# Shaping a minibinder for an NAD-dependent epimerase/dehydratase

The target is an NAD-dependent epimerase/dehydratase family protein from Actinomycetes.

Target sequence: MDEDHYPYPTSTYALSKVTGETTARHVAEWSGIPFVALRLSNVHLEEDYRLVPGYWADPHLRKWNLWGYVDARDVAGACRLALTAQVTGARSFVIAAADTIMRRPSAELLAEVFPGVELTREIGTYETLLSIDRAREVLGFVPQHSWRDVIDH

Starting binder: DKDKAEIILLDDGVKIKPLSLDKVVEEFIEVFEKYRGVDLLIRFKDDDEDKVVLVLPYDDDDDDDN

The predicted pose of the binder on its target:
Amino acid sequence: MDEDHYPYPTSTYALSKVTGETTARHVAEWSGIPFVALRLSNVHLEEDYRLVPGYWADPHLRKWNLWGYVDARDVAGACRLALTAQVTGARSFVIAAADTIMRRPSAELLAEVFPGVELTREIGTYETLLSIDRAREVLGFVPQHSWRDVIDH
Amino acid sequence: DKDKAEIILLDDGVKIKPLSLDKVVEEFIEVFEKYRGVDLLIRFKDDDEDKVVLVLPYDDDDDDDN
Repeated sequence: MDEDHYPYPTSTYALSKVTGETTARHVAEWSGIPFVALRLSNVHLEEDYRLVPGYWADPHLRKWNLWGYVDARDVAGACRLALTAQVTGARSFVIAAADTIMRRPSAELLAEVFPGVELTREIGTYETLLSIDRAREVLGFVPQHSWRDVIDH
Repeated sequence: DKDKAEIILLDDGVKIKPLSLDKVVEEFIEVFEKYRGVDLLIRFKDDDEDKVVLVLPYDDDDDDDN
């Protein structure tokens, strides 16, 4: 999933987020003020890592965000980068950890849970299925934190 | 450029203390702990620059609405 692929809203809340980004684009065009939208994956505070092992047995539990997450400290780093970035207009960036919350290879998860969906490029064995390439290339975002450093697995 | 950032909660427009660039990590984590799941707007303005950052959390509750 990348920034040019809208999340398909499954509720009024998801639609509200799409509407907010559209409003930001119009305000940026009108005012000349740059807007940077950070689309976060599921944010983990320190205490939230205890929930991760609960997801391992059933890959369908977190499939709708493609098993993504992001450490709150990496979110704060992305905010710092966004505040200092040289951008124009309204830009959106996916912000996520470099890996998924699952112990299994990412291609295996994708093939099992979403048969018929193809990867657009080769990925690392445990690499996130949320594309953070734009955030890396434009903002210099490099996630520094993984559940693998915190939880026995 | 210190103290020229502020965080605005987008659910009700409440403003939170200014966010300095040097302290973004420390201050942001505290705000995020307290206001989980709320869309945030960070406004930065100094004499030379005006910028907005939108922080748009993913909400797990949307995945559970089967």

All structures and binding effects described here are computed predictions rather than measurements.

## The binder's fourth strand

Might K51A, a replacement in the binder's fourth strand, be expected to weaken binding?

Result: Yes, poorer binding is expected. Lys51 rests against target Pro34 and Leu83 and hydrogen-bonds to the backbone of target Ala82, Leu83 and Ala85, at the end of a helix. Alanine has neither the reach nor the amino group for this, which probably explains the loss. The starting design remains the template, the best design so far on which each variant is built.

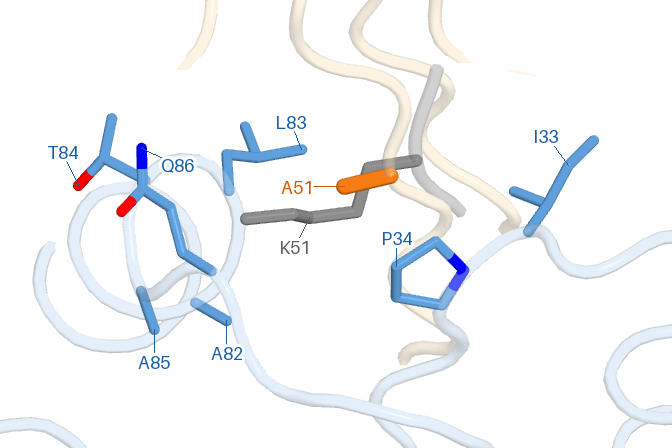
K51A, with the old side chain in gray, the new one in orange, and target residues including Pro34, Ala82, Leu83 and Ala85 in blue. Throughout, dashed lines are the polar contacts of just the one model drawn; some don't hold up in repeat predictions, and the text doesn't count them.

Do L54W and L56F, further along that strand, affect binding?

Result: They seem to: predicted binding weakens, and the template stands. Both positions keep their backbone hydrogen bonds to the target's strand. Trp54 trades target Ala37 for Gly20, Ala24 and Phe35, while Phe56 adds target Gly20, Ala37 and Leu38. Elsewhere, binder Leu21 and Tyr58 lose backbone hydrogen bonds, so the rings may shift how the binder sits.

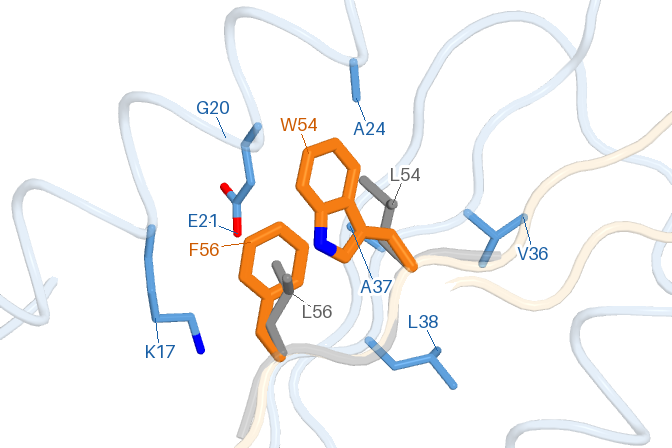
L54W and L56F beside target Lys17, Gly20, Glu21, Ala24 and Ala37.

## The helix, the strand and the adjoining loops

Would you expect I29L in the binder's helix, with Y58D in the loop after the fourth strand, to destabilise the complex?

Result: No, the complex is predicted to be greatly stabilised, and this variant becomes the template. Leu29 touches target Ala72 and Arg73, as isoleucine does. Asp58 keeps tyrosine's backbone pairing with target Leu40 and its contact with Ser41, but gives up Asn42 and Asn65. These contacts do not explain the gain, and neither replacement can be credited alone.

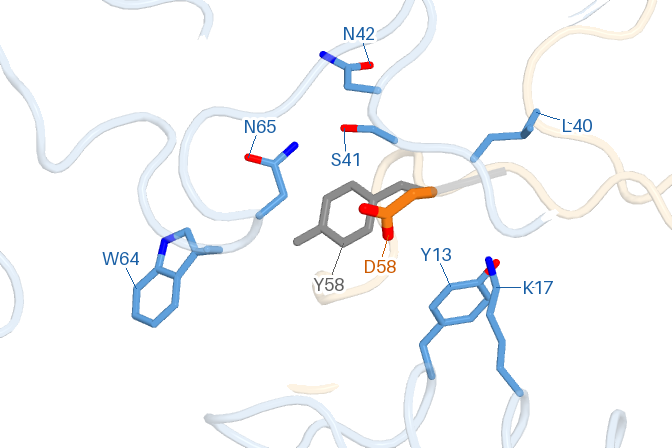
Y58D near target Leu40, Ser41, Asn42 and Asn65.

Does combining E49H, in the loop before the strand, with L54W gain or lose affinity relative to the template?

Result: It loses a great deal of predicted affinity and is set aside. Glu49 only grazes target Gln86, and histidine finds no lasting partner. Trp54 leaves target Phe35 for Gly20 and Glu21, while binder Asp58 loses its backbone pairing with target Leu40. The bulky ring may disturb the strand, though the histidine could also contribute.

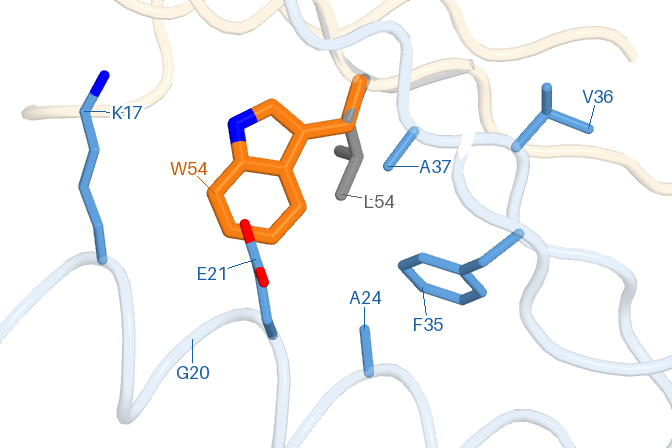
L54W among target Gly20, Glu21, Phe35 and Ala37.

Might the D58F variant, which returns a ring to this loop position, be expected to bind more poorly?

Result: Yes, poorer binding is expected, so Asp58 stays. Phenylalanine keeps the contacts with target Leu40 and Ser41 and adds Tyr13 and Asn65, so lost contacts are not the cause. Together with the earlier removal of tyrosine, this suggests that a small, charged side chain suits this largely polar patch better than an aromatic one.

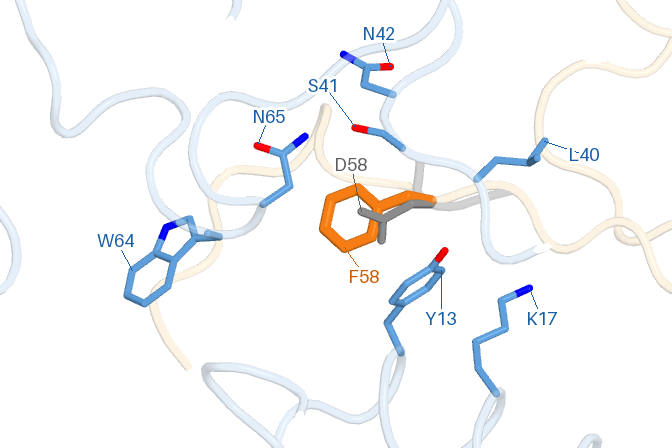
D58F with target Tyr13, Leu40, Ser41 and Asn65.

Does L54Y, on its own in the fourth strand, affect binding?

Result: It seems to: predicted binding weakens sharply, and leucine is kept. Leu54 lies against target Phe35 and Ala37. Tyrosine preserves the backbone bonds to target Val36 and Leu38 but loses that side-chain packing, and binder Asp58 again parts from target Leu40. A rigid ring with a polar tip probably fits this nonpolar surface poorly.

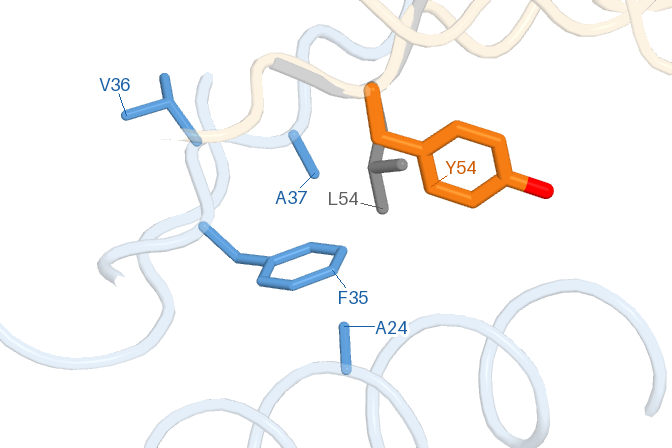
L54Y beside target Ala24, Phe35, Val36 and Ala37.

Would you expect the strand replacements V52N and L54I to destabilise the complex?

Result: Yes, strong destabilisation is predicted, and neither is retained. Asn52 keeps valine's contacts, and Ile54 adds target Ala24 to leucine's. However, hydrogen bonds from binder Lys51 to target Ala82 and from binder Asp58 to target Leu40 disappear. Placing a polar amide against target Phe35 may be costly, but its effect cannot be separated from isoleucine's different branching.

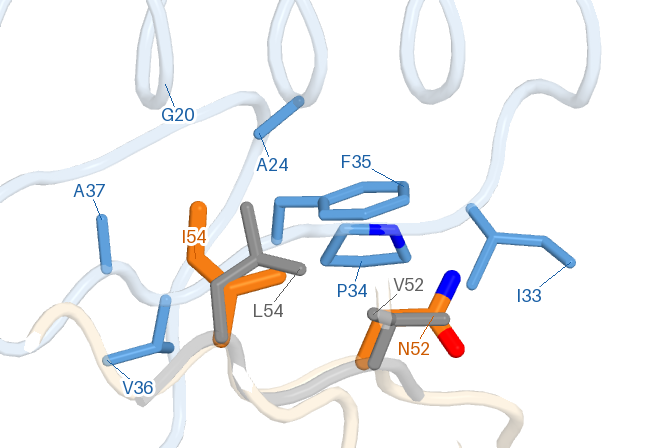
V52N and L54I along target Ala24, Pro34, Phe35, Val36 and Ala37.

## Where helix meets helix

Does the L29A variant, with a shorter side chain on the binder's helix, gain or lose affinity?

Result: It loses predicted affinity, so Leu29 stays. Leucine reaches Ala72 and Arg73 on the target's helix, whereas alanine makes no sustained contact. A new salt bridge between binder Asp22 and target Arg80 apparently does not compensate. Position 29 seems to need enough nonpolar length to span the gap between the helices.

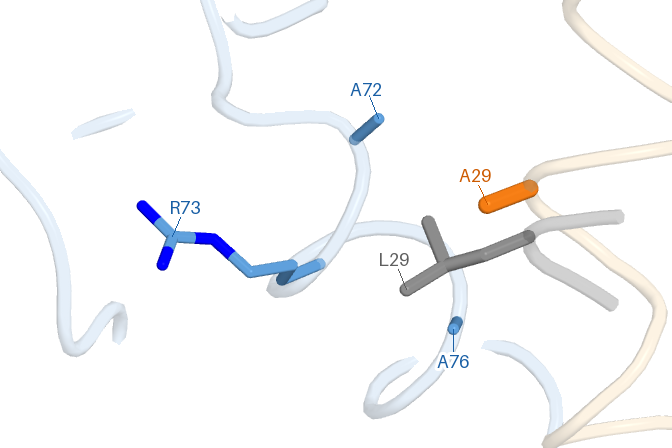
L29A opposite target Ala72, Arg73 and Ala76.

Might the V24F variant, altered earlier in the same helix, be expected to bind more poorly?

Result: No; it is predicted to bind better and becomes the template. Val24 touches only target Arg80, while Phe24 extends over Cys79 and Leu83 as well. Binder Phe32 and Phe44 also gain contacts, although Ile42 leaves target Leu83 and Lys51 loses some hydrogen bonding. Fuller coverage of the target helix's nonpolar face probably outweighs those losses.

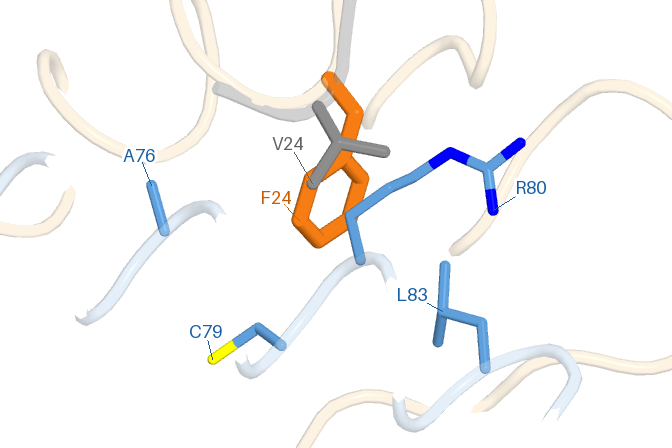
V24F against target Ala76, Cys79, Arg80 and Leu83.

## The ends of the paired strand

Does L56F alone, late in the fourth strand, affect binding?

Result: It seems to: modelled binding weakens, and Leu56 is kept. In this template, leucine's steady contacts are backbone hydrogen bonds with target Leu38 and Leu40. Phenylalanine retains them and also touches target Glu21 and Ala37. The contacts give no clear reason for the decline, though a ring beside Glu21 may shield that charge from water.

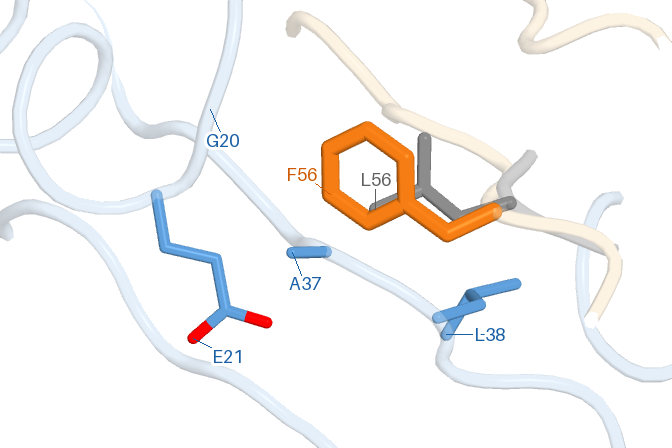
L56F near target Gly20, Glu21, Ala37 and Leu38.

Would you expect D50E, at the start of the strand, together with L56F to destabilise the complex?

Result: Yes, a less stable complex is predicted, leaving the template unchanged. Glu50 touches target Ile33 just as aspartate does, and Phe56 adds target Lys17, Glu21 and Ala37. Binder Phe32 loses target Val75, and binder Glu49 loses target Thr84. Since L56F is unfavorable alone, it may account for the outcome without D50E.

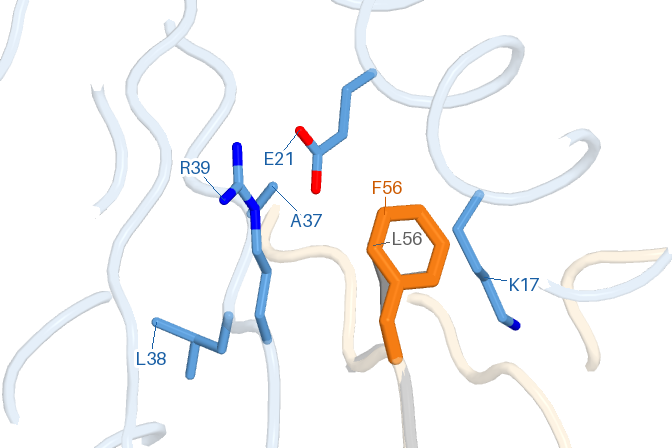
L56F with target Lys17, Glu21, Ala37, Leu38 and Arg39.

## Across the helix and strand surfaces

Does pairing L21F, in the loop before the binder's helix, with F28W in that helix gain or lose affinity?

Result: Computed affinity falls steeply, and the pair is dropped. Leu21 only brushes the target, whereas Phe21 meets target Leu83 and makes a backbone hydrogen bond to Arg80. Trp28 adds target Ala72 to phenylalanine's partners, Val75, Ala76 and Cys79. Meanwhile binder Leu29 and Phe32 lose contacts, so tryptophan may crowd its neighbours, although its effect is not isolated.

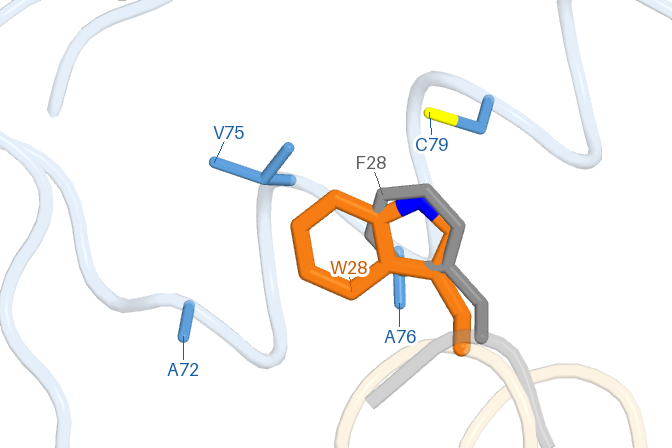
F28W facing target Ala72, Val75, Ala76 and Cys79.

Might a variant with K15E in a binder loop and V52I in the fourth strand be expected to bind more poorly?

Result: Yes, much poorer binding is expected, and the template stands. Neither residue at position 15 holds a contact with the target. Ile52 keeps valine's contacts and adds target Leu15 and Ile33, while binder Phe32, Phe44 and Glu49 lose some packing. Extra bulk or an indirect effect of the charge reversal could be responsible; the contacts do not settle which.

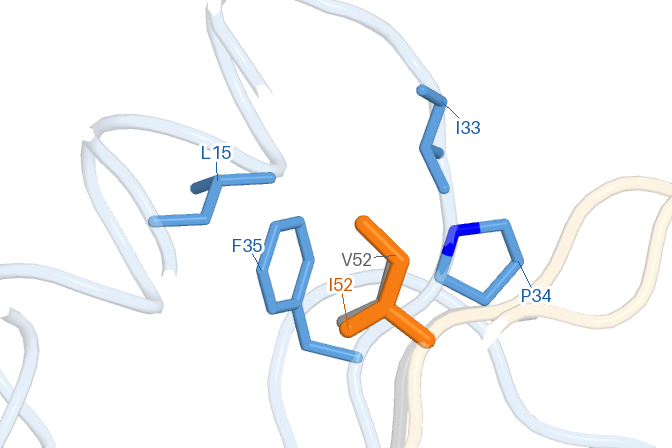
V52I beside target Leu15, Ile33, Pro34 and Phe35.

Does F32A, late in the binder's helix, affect binding?

Result: It seems to: predicted binding weakens, so Phe32 stays. Its ring sits among target Leu40, Val43, Ala72 and Val75, and alanine maintains contact with none of them. Leaving this hydrophobic patch uncovered is the likely cost.

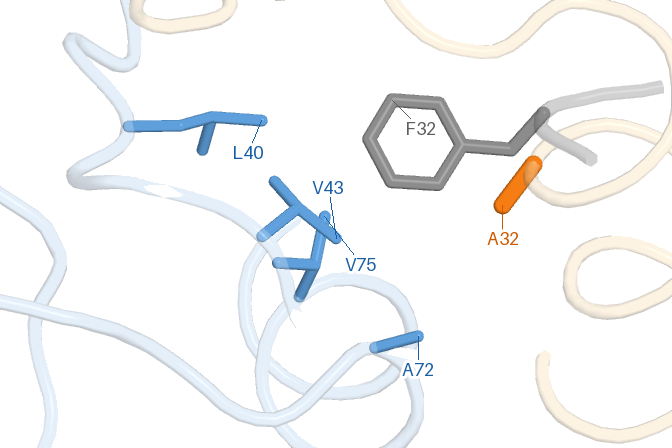
F32A amid target Leu40, Val43, Ala72 and Val75.

Would you expect the helix replacement L29N to destabilise the complex?

Result: Yes, the complex is predicted to be far less stable, and leucine is retained. Leu29 now touches target Ala72, Arg73 and Ala76, while asparagine keeps only Arg73. The side chains are similar in size, so this result and the alanine variant together suggest a need for both reach and nonpolar character.

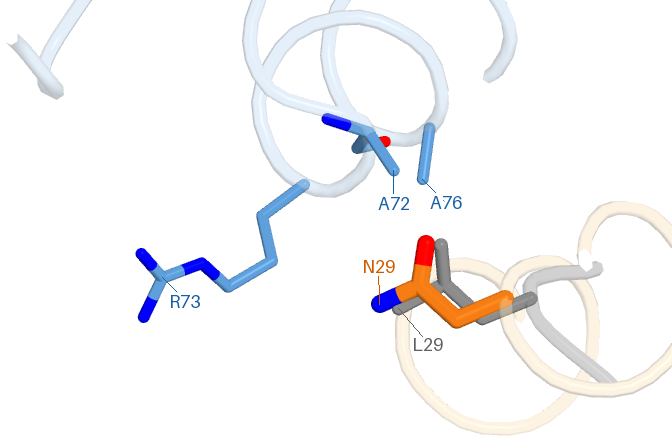
L29N opposite target Ala72, Arg73 and Ala76.

Does a variant with L21P before the helix and D50E in the strand gain or lose affinity?

Result: It loses predicted affinity and is not adopted. Pro21 keeps only leucine's glancing contact with target Arg80, and Glu50 still meets target Ile33. Binder Leu29 loses target Ala76, and binder Phe32 loses target Ala72 and Val75. Proline's constrained backbone may reposition the helix, but D50E could share the responsibility.

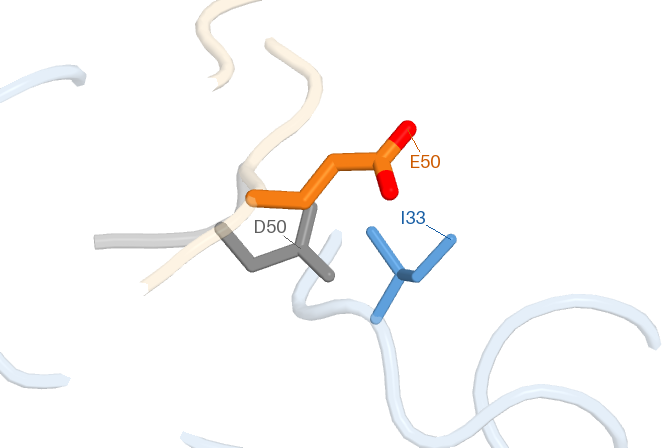
D50E next to target Ile33.

## The whole interface

The best design carries V24F, I29L and Y58D. It is predicted to bind far better than the starting design, with a confidently modelled interface.

Its sequence: DKDKAEIILLDDGVKIKPLSLDKFVEEFLEVFEKYRGVDLLIRFKDDDEDKVVLVLPDDDDDDDDN

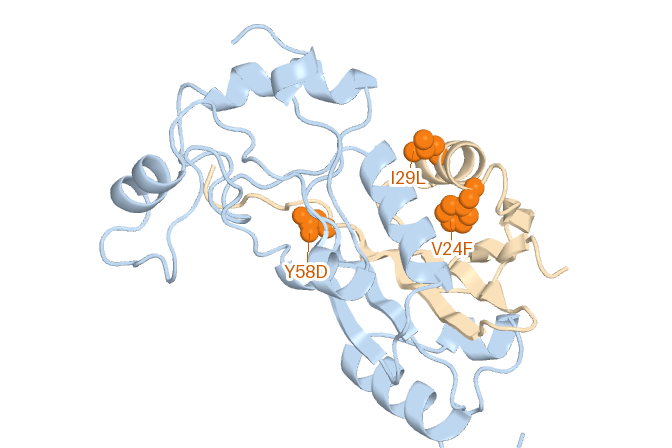
The final complex, with the target in pale blue, the binder in pale orange and the side chains that differ from the start as orange spheres.

The predictions favor a hydrophobic binder helix laid along the target helix from Ala72 to Leu83. Phenylalanine suits binder positions 24 and 32, leucine suits 29, and Phe28 sits between them. Alanine at 29 or 32, and especially asparagine at 29, are best avoided.

They also favor a strand whose Val52, Leu54 and Leu56 pair through the backbone with the target from Pro34 to Leu40, with binder Val53 and Val55 adding nonpolar contacts. A long hydrogen-bond donor, lysine, suits binder position 51, and aspartate is preferred to phenylalanine at 58. Aromatic replacements at 54 and 56 are disfavored in every variant tried, even when they touch more of the target, so this strand is predicted to do best with moderately sized aliphatic side chains.